# Tuning a helical minibinder against a nucleotidyltransferase domain

The target is a nucleotidyltransferase domain-containing protein from Deinococci, possibly just one domain of it.

Target sequence: MSRARAREREALIREASAYAERLRRELPGAQVFLYGSVARGDWNLHSDIDLLVVGDLPAEPLARSALLYRFVQGHEEPKGLTHDEFGKLKHQGKLWYLAGALEL

Its site combines a helical face, adjoining loop residues and a short strand. The binder was an 86-residue minibinder.

Starting sequence: DREEIIEYMAKAMSEMYREVVRELRGGSFDRESIKSFLERRGDEVVPEIPEEFGGVEDVDEIRRIWRFFQRALEDFVEELKAERNQ

Predicted complex (target, then binder):
Amino acid sequence: MSRARAREREALIREASAYAERLRRELPGAQVFLYGSVARGDWNLHSDIDLLVVGDLPAEPLARSALLYRFVQGHEEPKGLTHDEFGKLKHQGKLWYLAGALEL
Amino acid sequence: DREEIIEYMAKAMSEMYREVVRELRGGSFDRESIKSFLERRGDEVVPEIPEEFGGVEDVDEIRRIWRFFQRALEDFVEELKAERNQ
Repeated sequence: MSRARAREREALIREASAYAERLRRELPGAQVFLYGSVARGDWNLHSDIDLLVVGDLPAEPLARSALLYRFVQGHEEPKGLTHDEFGKLKHQGKLWYLAGALEL
Repeated sequence: DREEIIEYMAKAMSEMYREVVRELRGGSFDRESIKSFLERRGDEVVPEIPEEFGGVEDVDEIRRIWRFFQRALEDFVEELKAERNQ
């Protein structure tokens, strides 16, 4: 990876971390994972910043999405799971896409 | 106020798709039926934002918010289908 590309990735990670900081002011204790192309290093100009938020989130999907979107300021693409949903999917082996994810 | 716009749009989306969510909880739709339903509404009609929420200066952000909510609802629909082993 070139120096310029490494600096780009660091900037994207800082943007993702800033999202997590904004969100945690409302949801202390929420876990935020950066995954997808930025975490893997294969992003392009059109890639989103893929984030998984695990916390005390609404069960109703649009209420959950409205809460997550409040903290979007750029190209963040947050998804959310409650702690129970996260535990269930982890036990089922369905969180394979978090391999290599960065916890923020 | 951006937060008010976001909440207004979430409520508008909930009203538009309330029947889809209700029918999925009461019965099963296959993946193509759900996709077909969303595509019949798929001109991506963005609701008019009331003027009391302040001016809308970035129409593209309004479209991004609306698309974000549509994707979230589609993900929810897919989750319900998977639970019913469709």

All structures and outcomes here were computed; none was measured.

Initially, the binder's first helix set R2 against target Y69, E3 against R70, I6 against A66 and Y69, and M13 against L62. From its third helix, I65, F68, F69 and F76 covered the target from P61 to Y69, while R71 and D75 formed salt bridges with target strand residues E77 and K79.

Mutations always refer to the binder. Each mutant was built from, and compared with, the incumbent, the best design so far.

## 1. E3->Q, E51->A, F68->Y

This mutant was disfavored by the calculation. Neutral Q3 gave up the salt bridge to target R70 and only grazed it. Y68 kept phenylalanine's packing on target S65, Y69, E77 and P78, adding a hydrogen bond to the P78 backbone. Position 51 had no lasting target contact. The lost charge pair may have outweighed the new bond.

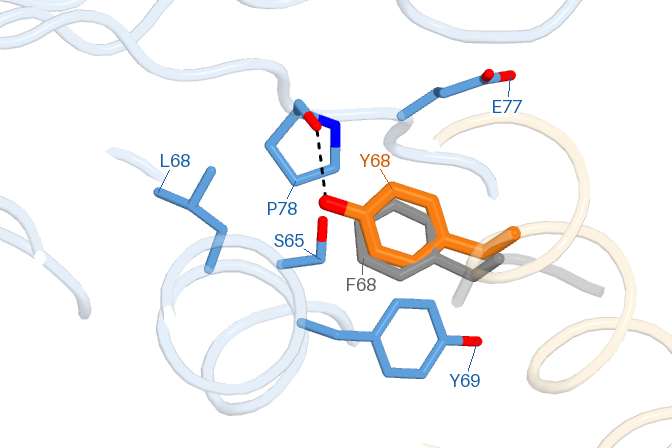
F68->Y beside target S65, L68, Y69, E77 and P78, with the old side chain gray, the new one orange and target residues blue. Each close-up shows one of several predicted models, with close polar atoms joined by dashes; the description keeps to bonds found in a majority of the models.

## 2. E3->Q, F68->Y

The pair underperformed in silico. Y68 again bonded to the target's P78 backbone, and Q3 rested against target R70 without a salt bridge. With E51 intact here, its replacement was not needed to produce a loss.

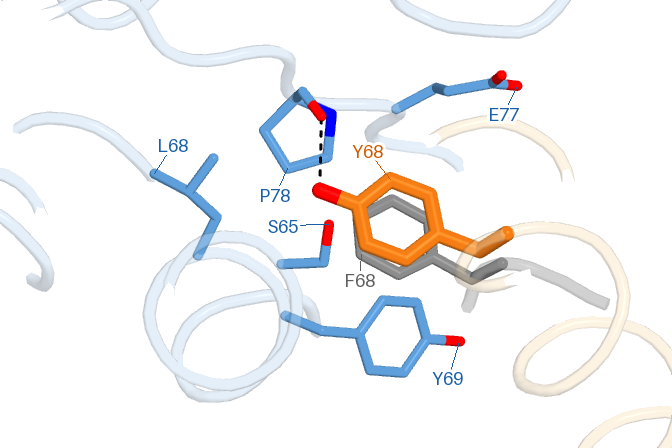
F68->Y among target S65, L68, Y69, E77 and P78.

## 3. R63->E, F68->Y

These mutations were predicted to diminish binding sharply. Y68 made its backbone hydrogen bond but no longer packed on target E77. Position 63 had no stable target contact with either charge. The reversal may have disturbed the binder's own electrostatics, but the contacts hardly explain so large a drop.

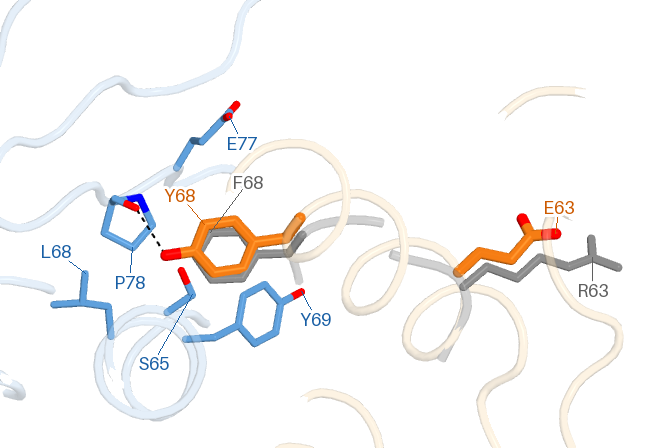
F68->Y and R63->E, with target S65, L68, Y69, E77 and P78.

## 4. E3->Q, K81->R

The calculation disfavored this combination. Q3 lay against target R70 without the salt bridge, and position 81 stayed out of the interface. Losing that bridge was common to mutants 1, 2 and 4, suggesting that it helped the starting design.

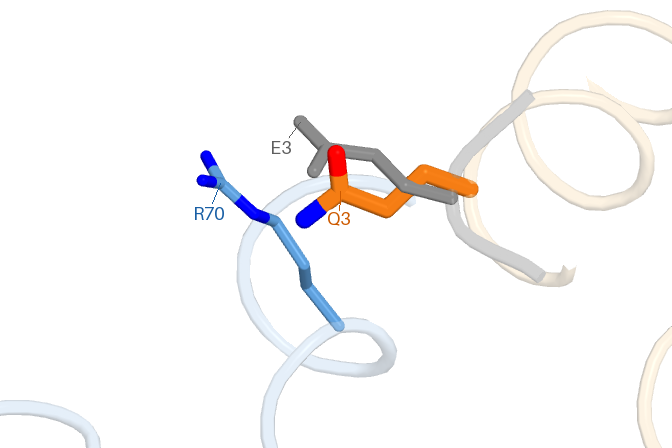
E3->Q next to target R70.

## 5. E61->A, A72->G, F76->A

This mutant underperformed badly in silico, yielding no reliable docked arrangement. Binder E61 and A72 had only brushed target Y69 and S65, whereas F76 had covered target P61. Glycine tends to destabilize helices and may have weakened the third, though no single mutation can be blamed.

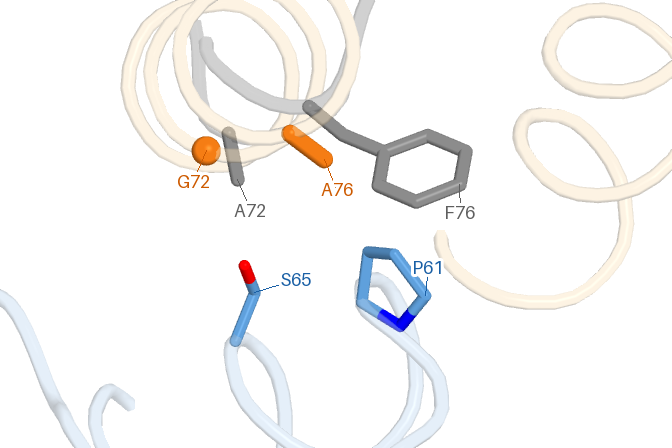
F76->A and A72->G near target P61 and S65.

## 6. E3->P, F68->R, F69->Y, F76->K

Predicted binding fell steeply, and the binder could not be placed confidently. Charged side chains replaced the rings that had covered target Y69 and P61. Binder F69, previously against target L62, S65 and A66, gained a hydroxyl, and proline removed the bridge to target R70. Making a largely nonpolar face so polar was plausibly costly.

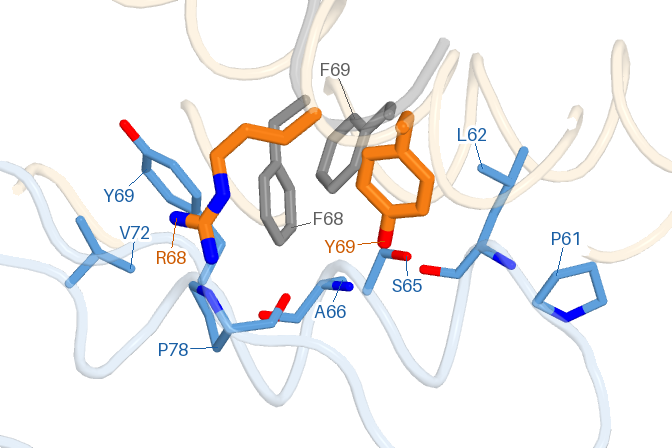
F68->R and F69->Y overlaid on the earlier design's pose, with target P61, L62, S65, A66, Y69, V72 and P78.

## 7. F69->M, A72->L, L73->V

The calculation strongly disfavored this set and left its docking uncertain. Flexible methionine replaced the ring lying on the target helix, leucine added bulk beside target S65, and valine shortened a side chain near target L62. All remained hydrophobic, which suggests that shape mattered too.

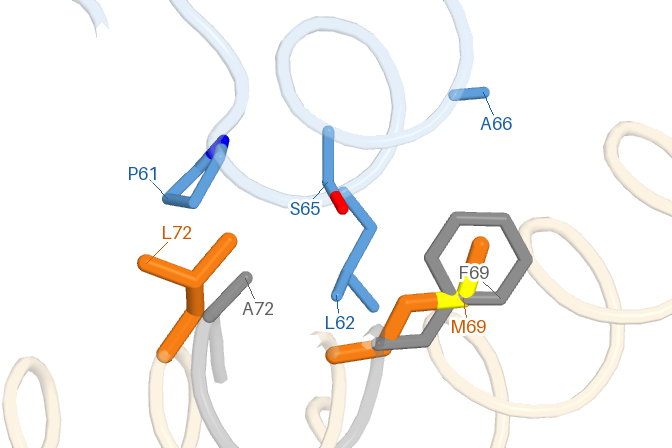
F69->M and A72->L by target P61, L62, S65 and A66.

## 8. I6->L, M13->I

These substitutions were predicted to diminish binding greatly, with no dependable pose. I6 had fitted against target A66 and Y69, and M13 had reached target L62. Moving a branch at one position and shortening the reach at the other could have spoiled the first helix's fit.

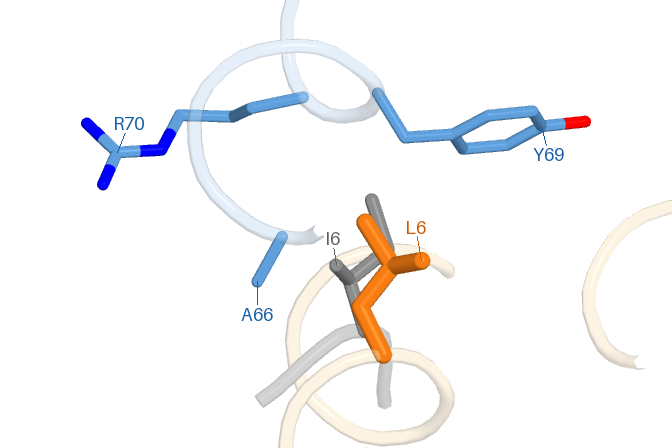
I6->L facing target A66, Y69 and R70.

## 9. D1->G, M13->F, F76->A

This mutant outperformed the incumbent in silico and replaced it. F13 retained the contact with target L62, A76 still met target P61, and position 1 remained free of steady contacts. Binder Y17 now packed on target P61 and L62, and binder L73 on L62. Meanwhile, binder F69 left L62 and E3 loosened from target R70.

A larger residue at 13 and a smaller one at 76 may have let the binder settle differently around this hydrophobic patch. Evidently F76->A, also present in mutant 5, could be accommodated.

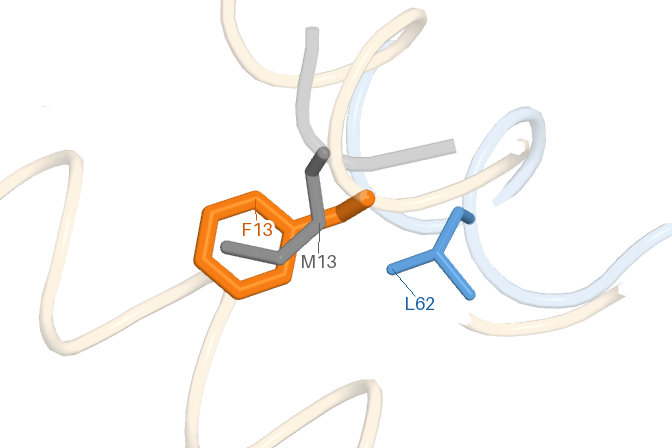
M13->F against target L62.

## 10. Y17->E, R71->Y

The pair was heavily disfavored by the calculation, which found no trustworthy pose. Glutamate put a charge where Y17 had covered target P61 and L62, close to the target's acidic E60. Tyrosine could not reproduce R71's salt bridge to target E77. Either loss might have mattered.

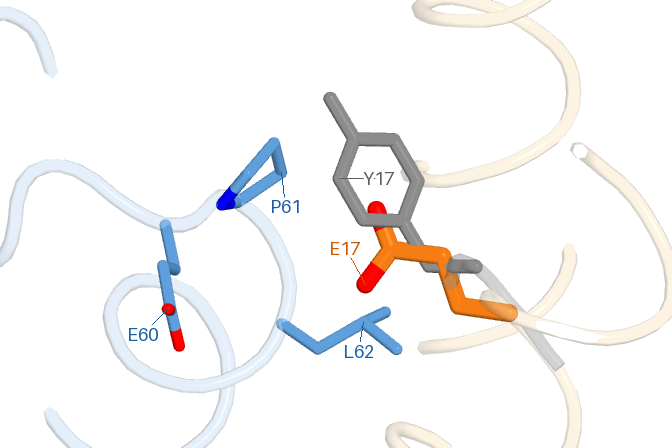
Y17->E near target E60, P61 and L62.

## 11. E3->Q, P50->L, F68->Y, A82->E

Together these were predicted to boost binding, and all were carried forward. Y68 added its hydrogen bond to the target's P78 backbone, while positions 50 and 82 had no persistent target contact. Binder R71 gained a salt bridge to target D48, and binder L73 eased off target L62.

Mutant 2 had lost with E3->Q and F68->Y, but by now E3 only skimmed target R70, so glutamine probably sacrificed little. The distant mutations may also have contributed.

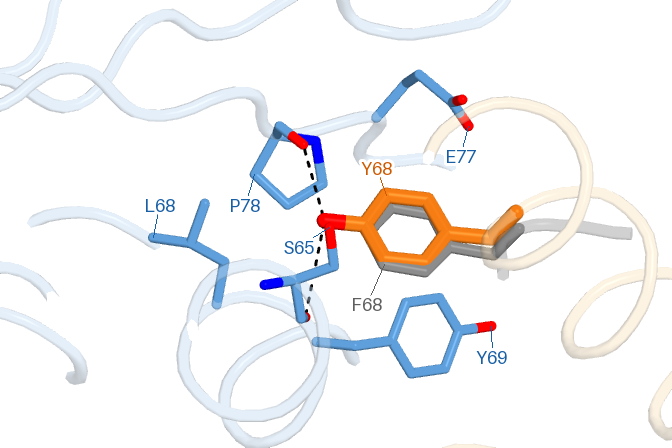
F68->Y alongside target S65, L68, Y69, E77 and P78.

## 12. I65->M, Y68->F, R71->K

Predicted binding was essentially unchanged, so the incumbent stayed. M65 still packed on target Y69. F68 lost the hydrogen bond and the contact with target E77, and K71 traded salt bridges to target D48 and E77 for a position near the like-charged K79. Binder Y17 also left target P61.

Gains elsewhere perhaps compensated: binder R2 bonded to the backbone of target Y69 and R70, and I6 reached R70.

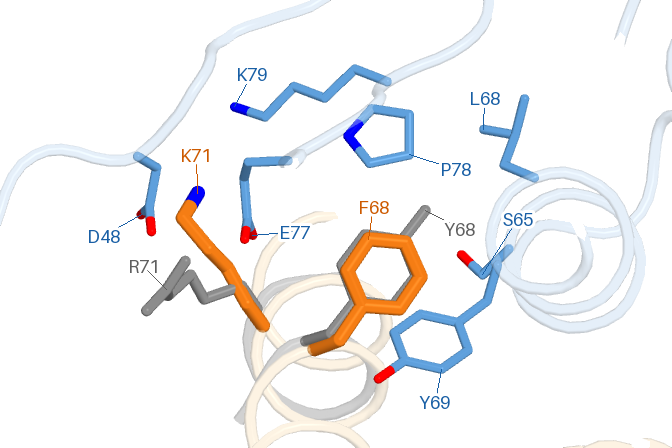
Y68->F and R71->K with target D48, S65, L68, Y69, E77, P78 and K79.

## 13. R2->L, Y17->A

This mutant fell far behind in silico and lacked a credible pose. Leucine's side chain could not donate R2's hydrogen bond to the target V72 backbone, and alanine removed the ring covering target P61 and L62. The first helix probably lost its grip at both ends of the site.

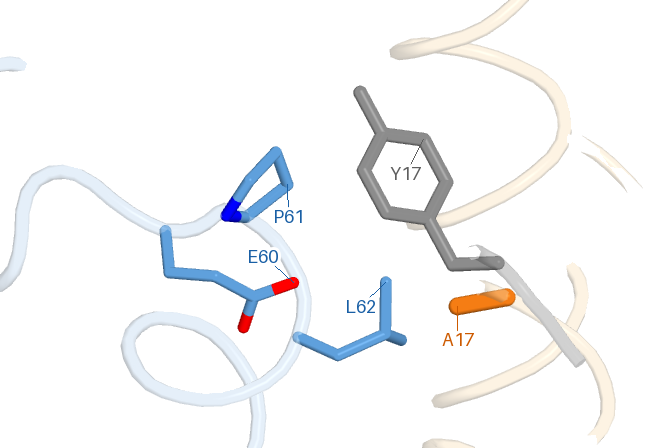
Y17->A superimposed on the earlier design's pose, with target E60, P61 and L62.

## 14. R18->N, R31->E

The calculation favored this mutant, which became the incumbent. Neither position touched the target steadily, before or after. Binder R2 nevertheless gained packing on target Y69 and hydrogen bonds to the Y69 and R70 backbone, while R71 lost its bridge to target D48. Reduced positive charge may have suited this arginine-rich target, but any effect was indirect.

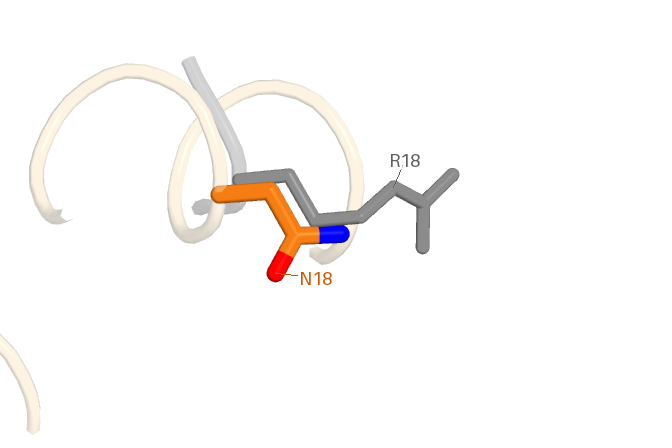
R18->N, with no target residue near enough to draw.

## 15. K35->R, I65->L

A large predicted loss of binding followed, without a well-defined pose. K35 had been outside the interface, whereas I65 had packed on target Y69. Leucine's different branching is a possible cause, though it was not isolated.

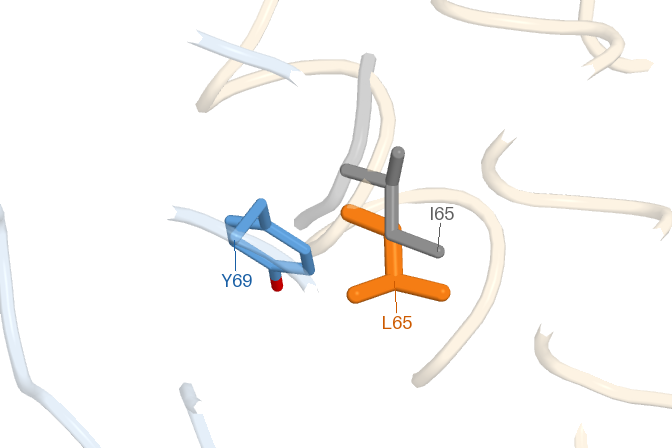
I65->L laid over the earlier design's pose, beside target Y69.

## 16. G55->R, I65->L, L73->A

This combination was strongly disfavored by the calculation. L65 still packed on target Y69, position 73 still grazed target L62, and position 55 remained unengaged, so the contacts offer little explanation. Replacing a loop glycine or trimming L73 might have destabilized the binder. Both mutants containing L65 fared badly, whereas methionine had been tolerated in mutant 12.

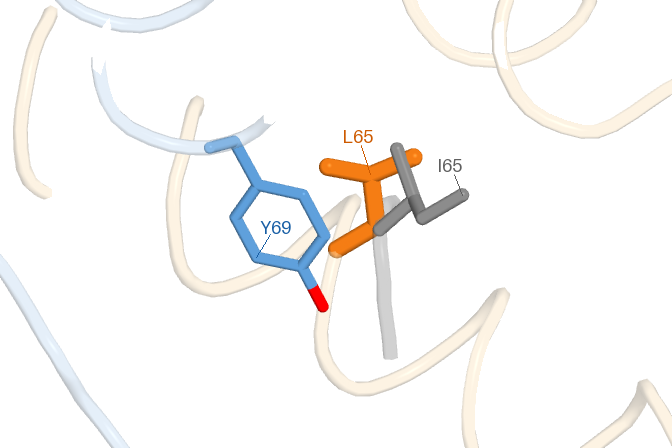
I65->L next to target Y69.

## What the target wants

The best design was mutant 14, which also carried the mutations of mutants 9 and 11. It far outperformed the start in silico, with a confidently predicted interface.

Final sequence: GRQEIIEYMAKAFSEMYNEVVRELRGGSFDEESIKSFLERRGDEVVPEILEEFGGVEDVDEIRRIWRYFQRALEDAVEELKEERNQ

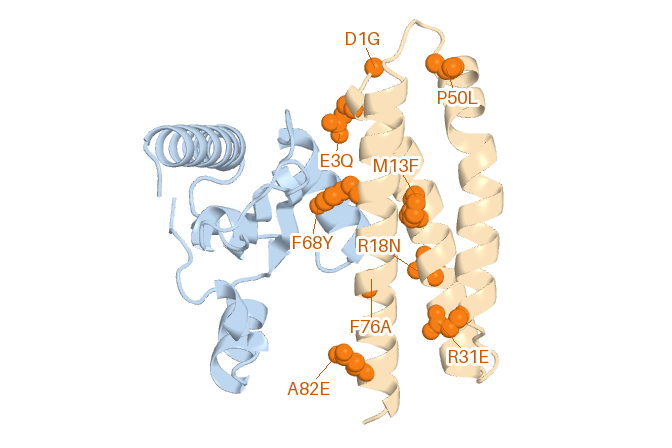
The final complex, with the target pale blue, the binder pale orange and side chains differing from the start as orange spheres.

Because mutations came in groups, individual preferences remain inferences. The predictions favor hydrophobic cover along the target helix: binder F13 and Y17 supplying rings over L62, Y17 and a small A76 meeting P61, F69 lying on S65 and A66, and I6 and I65 packing on Y69. Binder position 68 suits an aromatic ring, with tyrosine also able to bond to the target's P78 backbone.

Around that core, the models favor polar partners: binder R2 for the target backbone at Y69, R70 and V72, S14 for E60, R71 for E77 and D75 for K79. Binder position 3 appeared to prefer glutamate while it paired with target R70, and accepted glutamine once that contact loosened.

The calculations argue against charging the hydrophobic face, stripping the ring from binder position 17, or placing glycine within the third helix. Even conservative swaps at binder positions 6, 65 and 69 call for caution, since they appeared in some of the steepest predicted losses.